The surface this antibody Fv covers lies on an acyl carrier protein from Magnetococcaceae. It is a largely helical patch of exposed aromatic side chains, bordered by arginines and acidic residues.

Target sequence: MSATDAAFTAIRETLSEIIANRGETPPEITLETSVRETVVLDSFEWAEFAIAIELKLGADPFDRMRERNADIHRVADIVALFDPA

Starting design: VH: DVQLQESGPSLVKPSQTLSLTCSVTGDPSPTADWSWIRKFPGNRLEYMGFVNFFGDIYYNPSLKSRISITRDTSKNQYYLDLNSVTTEDTATYYCANDFSGYWGQGTLVTVSA VL: DIVLTQSPATLSVTPGNSVSLSCRASQSVSKYLHWYQQKSHESPRLLIKYASELMSGIPSRFSGSGSGTDFTLSINSVETEDFGMYFCQQTKTYPYTFGGGTKLEIK

Here is the predicted structure of the unmutated complex.
Amino acid sequence: MSATDAAFTAIRETLSEIIANRGETPPEITLETSVRETVVLDSFEWAEFAIAIELKLGADPFDRMRERNADIHRVADIVALFDPA
Amino acid sequence: DVQLQESGPSLVKPSQTLSLTCSVTGDPSPTADWSWIRKFPGNRLEYMGFVNFFGDIYYNPSLKSRISITRDTSKNQYYLDLNSVTTEDTATYYCANDFSGYWGQGTLVTVSA
Amino acid sequence: DIVLTQSPATLSVTPGNSVSLSCRASQSVSKYLHWYQQKSHESPRLLIKYASELMSGIPSRFSGSGSGTDFTLSINSVETEDFGMYFCQQTKTYPYTFGGGTKLEIK
């Protein structure tokens, strides 16, 4: 499994788990899924996401977002935070 | 150890713009959302709007023609403008950090001729 | 907008007794219902998120339950420091809304 595939898998699974924990059915999540319109988490849930991803992938995605001044709109943008800088 | 403090005028005349600043100190979460909420006389709370950590801004539809929320992340400051105020806008205004569940101390703004 | 109806409006209790506060939503908010406490001359403080998740630093005598439209905040063995206003808030559907509050006061 490539590093991009592993990052996408971890991110998709974590988003699905957070949505399922609300008591909702998670939607299909793809690289093109909007995190601002389609998969909309609140700030508590984004914090849970960040903790889970750090555990799975070794880095906090939103620390990387800030360090890289990245503009996040879609799942692919979060996945890209785990590409070599 | 995040602290929020509202600042701005305590008295505004009808038809003017109410402008408030939320100043944040400490080390807020990078996923923090920053909200404006007001409490009317009689203990009714109204959620006015927020800016999320991506920079998306959401306004209460009842206010959307009059409200503006902006931010300056380099200063850790968040701003509320409410245009064309009336006496019905008299309230205590709070900013809040949804992640921590903490609100600022609140500032009473009276709209009076 | 989703209307949250809190009852009773005022609840008088002797310290040591237990109470339950009701919040009812005009339509389902799933578990996107949160409880705040506001003591006299203080800012609101989040007690419970997502209907039942107790916030760090909040005493275990507080608990929340419910899903959908009917929600309850319970305080087991009320202490004198618990008196004040309690508000529910929904974050399922924008605009987010608050209930009218319940005043918990000494009997």

Every structure and outcome here is a model's prediction, presumably reasonable but never measured. Numbering runs sequentially along each chain, and residues without a heavy-chain or light-chain label belong to the target. Each candidate is built from and compared with the incumbent, the best design so far.

## Candidate 1

Heavy-chain D33N+F99P is predicted to favor binding. In CDR-H1, asparagine keeps the aspartate's contact with target S43 while removing a charge. In CDR-H3, phenylalanine lay against S43, F44 and A47, whereas proline settles on F44. Less buried charge or a stiffer loop could explain the gain. Both swaps enter the incumbent.

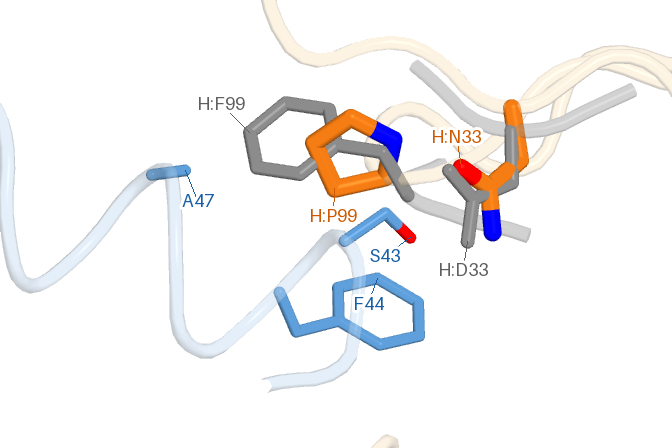
Heavy-chain D33N+F99P beside target S43, F44 and A47, with old side chains gray, new ones orange and target residues blue. In every panel, a dashed line is a polar contact in that particular model; the description keeps to bonds found in a majority of the models.

## Candidate 2

Per the model, binding after heavy-chain D56K+D98L drops sharply. No reliable pose emerges. The CDR-H2 aspartate formed a salt bridge with R36, which lysine would probably repel. The CDR-H3 aspartate only grazed S43 and F44, though its replacement may also contribute.

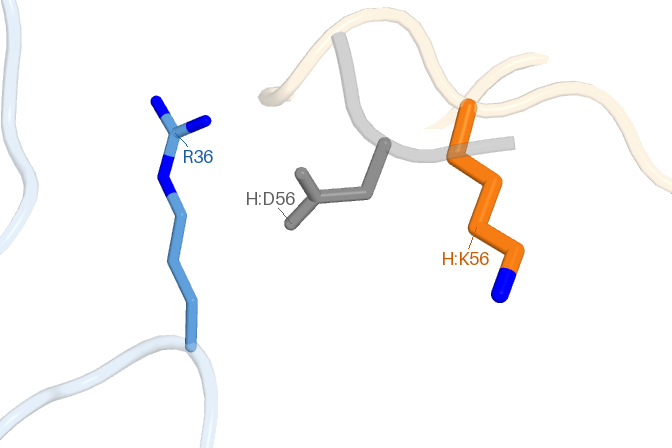
Heavy-chain D56K with target R36.

## Candidate 3

The model estimates that heavy-chain T31V + light-chain S30G boosts binding. Valine keeps threonine's contacts with W46 and F62, adds A47, and hydrogen-bonds to S43 through its backbone. Trading a hydroxyl for a methyl plausibly suits this nonpolar patch. Glycine in CDR-L1 gives up a hydrogen bond to the R22 backbone, while heavy-chain D98 closes in on F44. Both swaps carry forward, with the credit unresolved.

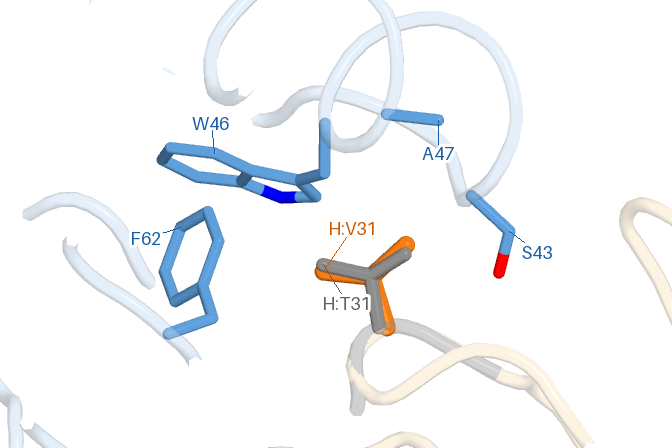
Heavy-chain T31V among target S43, W46, A47 and F62.

## Candidate 4

For predicted binding, heavy-chain I57P + light-chain P95S is harmful. Neither position steadily touches the target before or after, so shifting prolines may act by reshaping CDR-H2 and CDR-L3. New contacts appear, including a salt bridge from heavy-chain D27 to R66, but heavy-chain V31 loses its bond to S43. The incumbent stays.

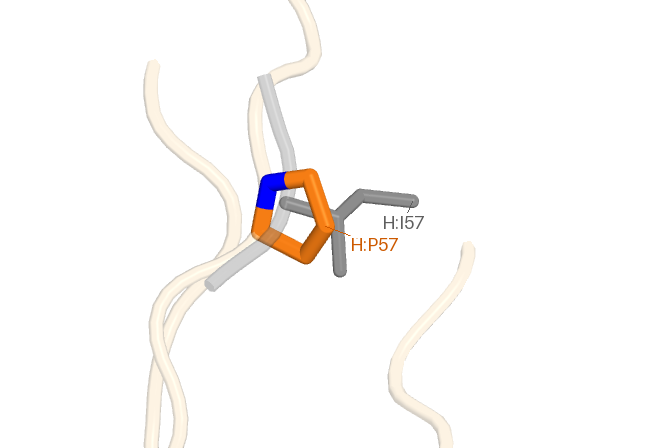
Heavy-chain I57P, with no target residue close enough to draw.

## Candidate 5

For heavy-chain I57P + light-chain M55F, modelled binding strength shrinks greatly. The proline again sits away from the target, and the CDR-L2 phenylalanine merely brushes F44, as methionine did. Heavy-chain V31 loses its S43 bond, but the contacts do little to explain so large a fall.

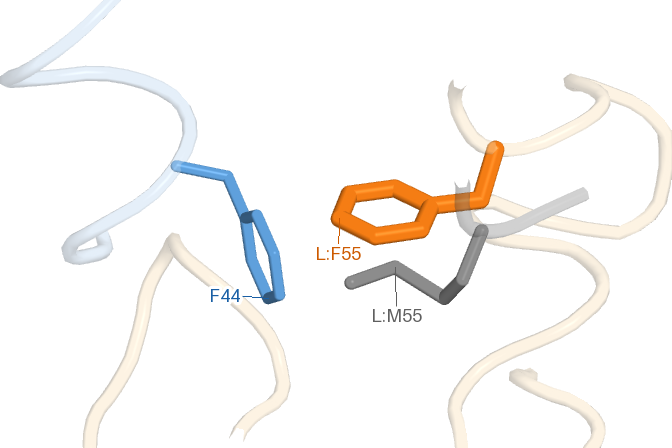
Light-chain M55F near target F44.

## Candidate 6

Heavy-chain P28V+I57P strongly disfavors binding in the prediction. Replacing the CDR-H1 proline frees a backbone amide, and the position gains a backbone hydrogen bond to R66, while heavy-chain V31 loses its own to S43. Three different pairings with heavy-chain I57P have now lost ground, suggesting that proline distorts CDR-H2.

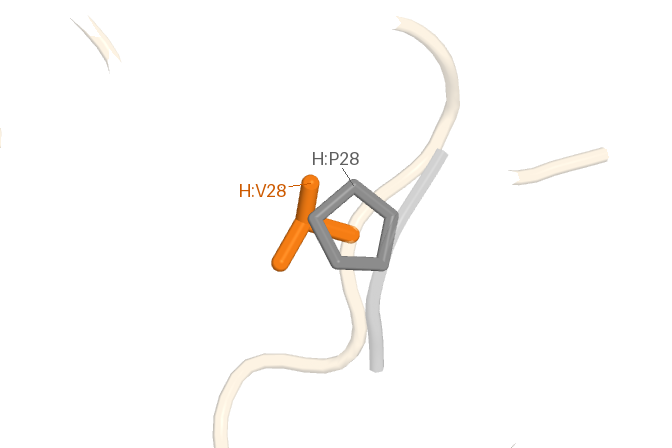
Heavy-chain P28V, with no target residue close enough to draw.

## Candidate 7

Computed binding after heavy-chain V31T+P99L moves steeply downward. The restored threonine hydrogen-bonds to the S43 backbone but loses A47. Leucine touches S43 and F44, as proline does in the incumbent, yet heavy-chain D98 and light-chain L46 both leave F44. The fit around that ring appears to loosen.

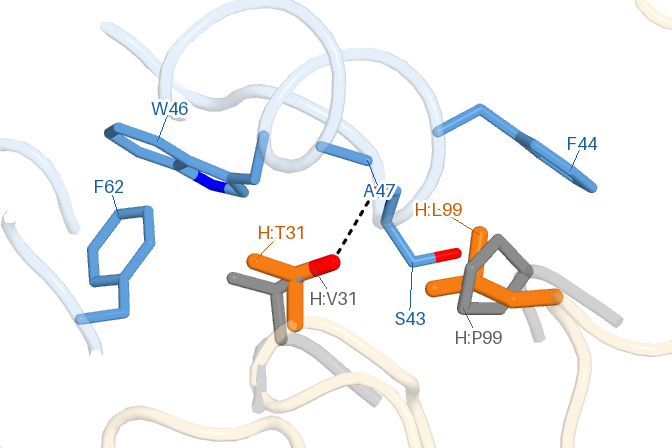
Heavy-chain V31T+P99L with target S43, F44, W46, A47 and F62.

## Candidate 8

By the model's estimate, heavy-chain F54L+P99S diminishes binding. The CDR-H2 phenylalanine spans V35, R36, W46 and I72, whereas leucine reaches only R36 and I72. Serine hydrogen-bonds to the S43 backbone but abandons F44, and the salt bridge from light-chain K92 to E24 disappears. One new polar bond seems poor compensation for the lost nonpolar contact.

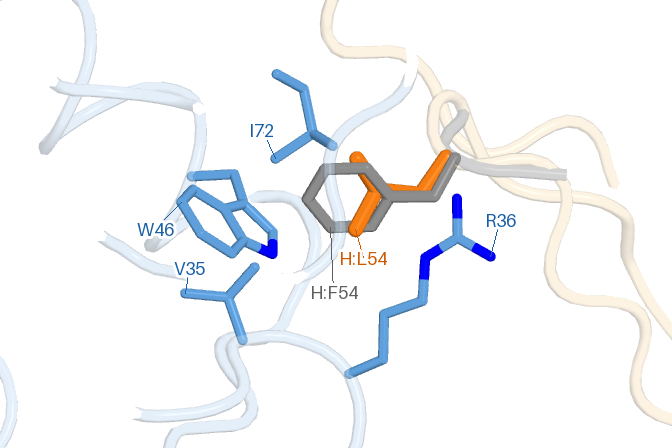
Heavy-chain F54L with target V35, R36, W46 and I72.

## Candidate 9

Heavy-chain F53Y+F54D is expected to be very harmful to binding. The model cannot place this candidate convincingly. In the incumbent, heavy-chain F53 covers W46, F62 and M65, and its neighbor also leans on W46. Burying a hydroxyl and a carboxylate here would likely cost them their water without supplying good partners.

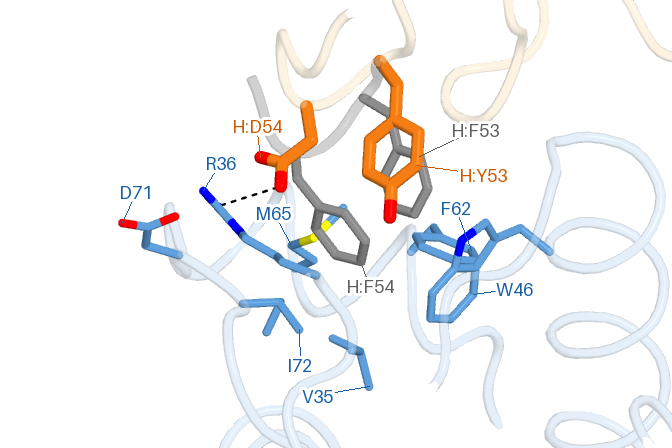
Heavy-chain F53Y+F54D with target residues including V35, R36, W46, F62, M65 and I72.

## Candidate 10

With heavy-chain F54Y + light-chain Y32F, predicted binding shrinks markedly. The new tyrosine loses V35, W46 and the backbone bond to R36, perhaps because its hydroxyl does not fit. The CDR-L1 phenylalanine still rests against R22 but cannot hydrogen-bond to it. One hydroxyl is added and another removed, and either could matter.

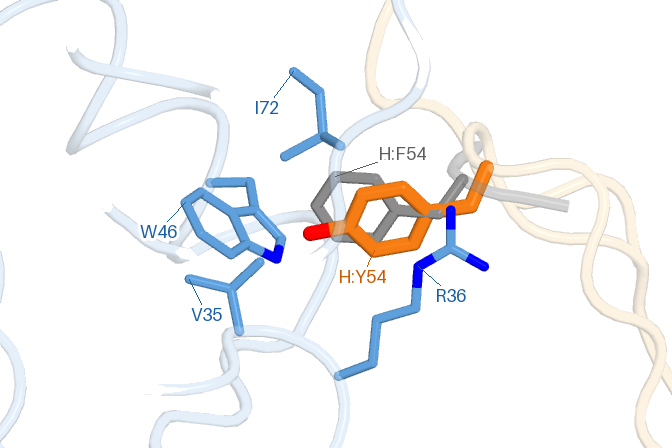
Heavy-chain F54Y with target V35, R36, W46 and I72.

## Candidate 11

Heavy-chain D56L + light-chain Y50L disfavors binding, according to the model. The leucines keep contact with R36 and F44 respectively, but forfeit the R36 salt bridge and a CDR-L2 hydrogen bond to D42. Light-chain Y32 also loses its bond to R22. New salt bridges to R66 and E48 apparently cannot replace these polar pairings.

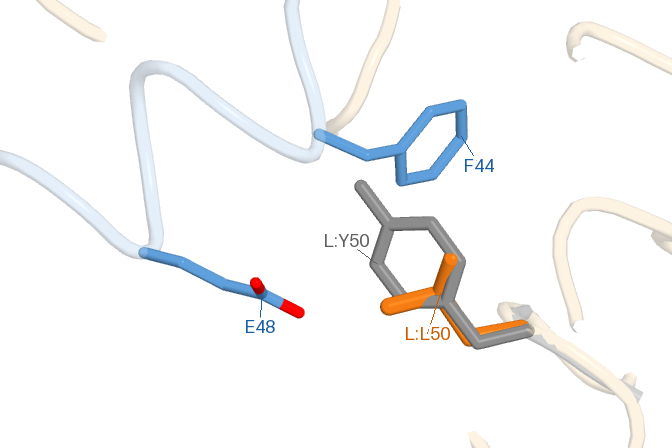
Light-chain Y50L with target F44 and E48, the old binder laid onto the new pose.

## Candidate 12

Per the model, heavy-chain A32H+F54I sends binding far downward. No dependable pose remains to inspect. Alanine only skimmed S43, so histidine may crowd CDR-H1, while isoleucine lacks the broad ring that reached V35 and W46.

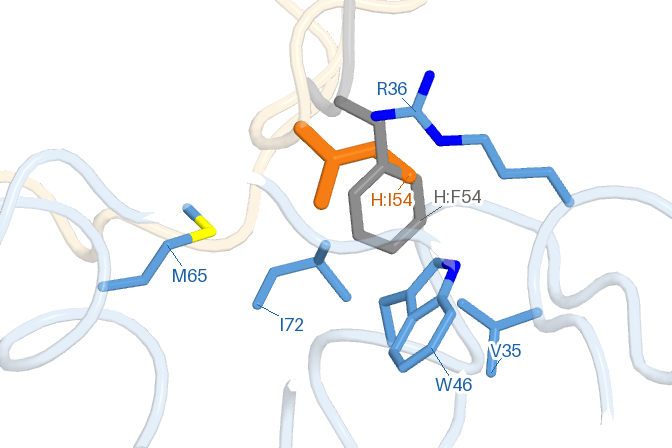
Heavy-chain F54I with target V35, R36, W46, M65 and I72.

## Candidate 13

The model estimates that heavy-chain F54L+P99L greatly diminishes binding. Again the pose is uncertain. Both residues stay hydrophobic, so the likely problem is shape: the flat ring against W46 and the compact proline against F44 are replaced together.

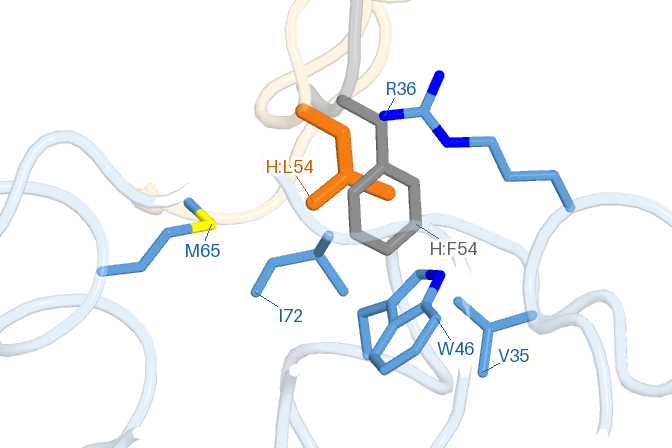
Heavy-chain F54L with target V35, R36, W46, M65 and I72.

## Candidate 14

For modelled binding, heavy-chain F54I+G55N is severely detrimental. Isoleucine retains R36 and I72 but misses V35 and W46. Glycine lightly touched R36, whereas asparagine makes no lasting contact and may restrict the CDR-H2 turn.

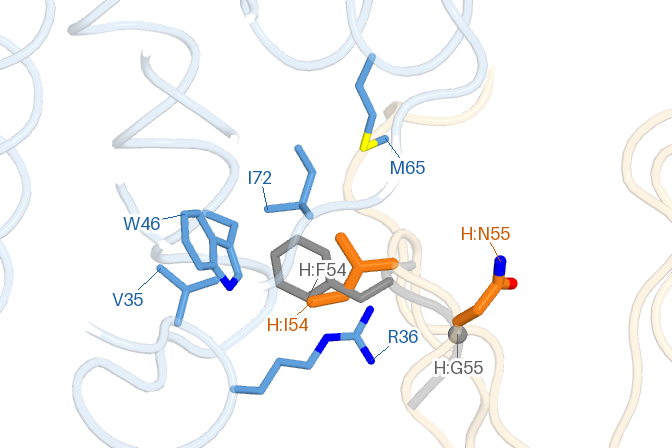
Heavy-chain F54I+G55N with target V35, R36, W46, M65 and I72.

## Candidate 15

For heavy-chain P30I+A32V, computed binding strength falls a long way. Proline touched both F62 and R66, while isoleucine keeps only F62. Valine, like the alanine before it, only grazes the target. Between them, heavy-chain V31 loses its S43 bond, suggesting that bulkier neighbors displace CDR-H1. Light-chain E53 also approaches the like-charged E48.

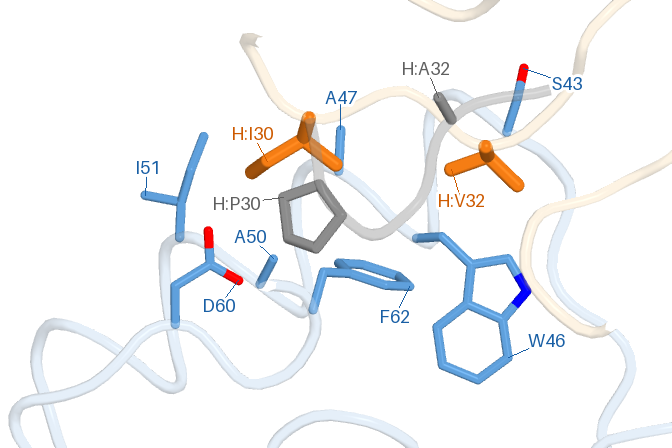
Heavy-chain P30I+A32V with target residues including S43, W46, A47 and F62, the old binder laid onto the new pose.

## Candidate 16

Light-chain Y32R+M55F is predicted to disfavor binding heavily. Arginine gains salt bridges to D42 and E45, but replaces tyrosine's hydrogen bond to R22 with a nearby like charge. Phenylalanine loses methionine's faint touch on F44, and light-chain K92 parts from E24. Repulsion may outweigh the new bridges, though light-chain M55F also accompanied an earlier large loss.

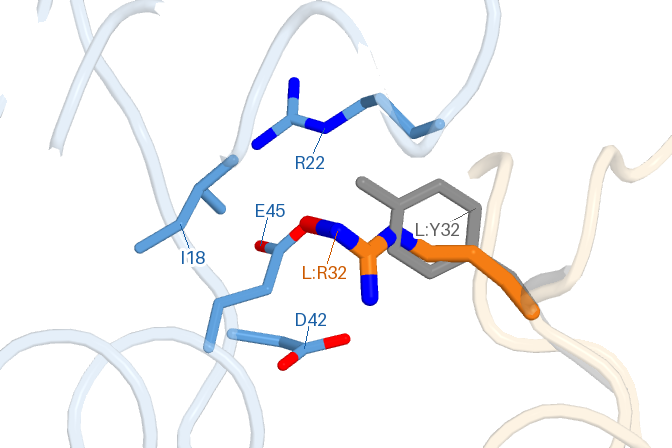
Light-chain Y32R with target I18, R22, D42 and E45, the old binder laid onto the new pose.

## Candidate 17

After heavy-chain F54M + light-chain Y50R, modelled binding moves downward. Methionine holds R36 and I72 but, despite its flexibility, misses V35 and W46. Arginine pairs with E48, giving up tyrosine's contacts with D42 and F44. Both swaps remove a ring that lay against a target aromatic, a plausible source of the loss.

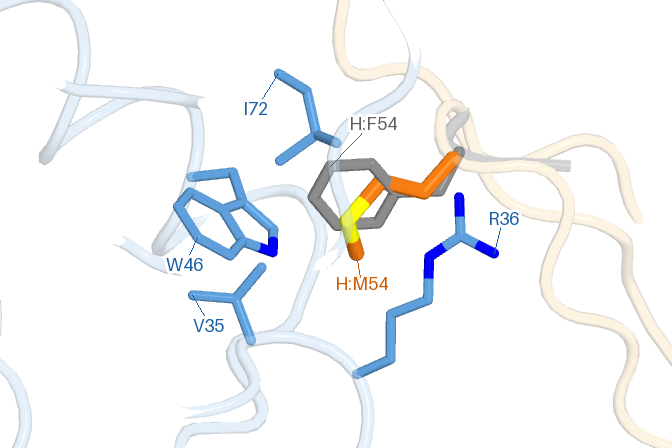
Heavy-chain F54M with target V35, R36, W46 and I72.

## Candidate 18

The model estimates that heavy-chain I57V+P99L weakens binding. Valine, like isoleucine, stays off the target. Leucine adds A47 to proline's contacts, while heavy-chain D98 trades its contact with F44 for a hydrogen bond to S43. That shift also occurred in candidate 7, hinting that proline holds CDR-H3 in a more suitable shape.

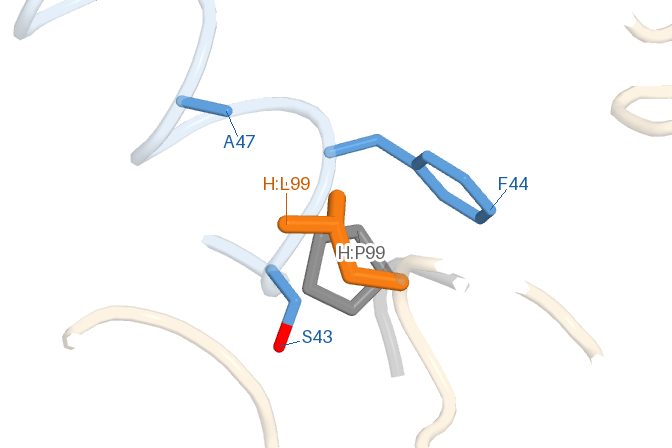
Heavy-chain P99L with target S43, F44 and A47.

## What the predictions favor

The best design is candidate 3, carrying heavy-chain T31V+D33N+F99P and light-chain S30G. It is predicted to bind far better than the start, with moderate confidence in the modelled interface.

Final design: VH: DVQLQESGPSLVKPSQTLSLTCSVTGDPSPVANWSWIRKFPGNRLEYMGFVNFFGDIYYNPSLKSRISITRDTSKNQYYLDLNSVTTEDTATYYCANDPSGYWGQGTLVTVSA VL: DIVLTQSPATLSVTPGNSVSLSCRASQSVGKYLHWYQQKSHESPRLLIKYASELMSGIPSRFSGSGSGTDFTLSINSVETEDFGMYFCQQTKTYPYTFGGGTKLEIK

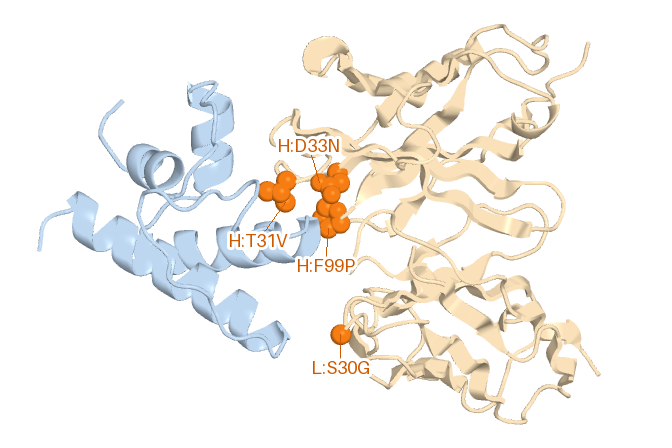
The final complex, with the target pale blue, the binder pale orange and side chains that differ from the start as orange spheres.

Because swaps came in pairs, preferences at single positions are inferences. Over the target's W46 and F62, the predictions favor closely fitted nonpolar side chains: heavy-chain P30, V31, F53 and F54. Among the residues tried at heavy-chain position 54, only phenylalanine is seen to reach V35 and W46. Around S43 and F44, they favor neutral heavy-chain N33 and compact heavy-chain P99, with heavy-chain D98 and light-chain L46, K49 and Y50 enclosing the F44 ring.

At the rim, they favor matched polar partners: heavy-chain D56 for R36, light-chain Y32 for R22, light-chain Y50 for D42 and light-chain K92 for E24.

They disfavor positive charge beside the target's R22 or R36, polar groups on the paired heavy-chain phenylalanines, extra bulk at heavy-chain position 32 and proline at heavy-chain position 57. Many weaker candidates lose the backbone bond from heavy-chain V31 to S43, and new salt bridges elsewhere never make up the predicted deficit.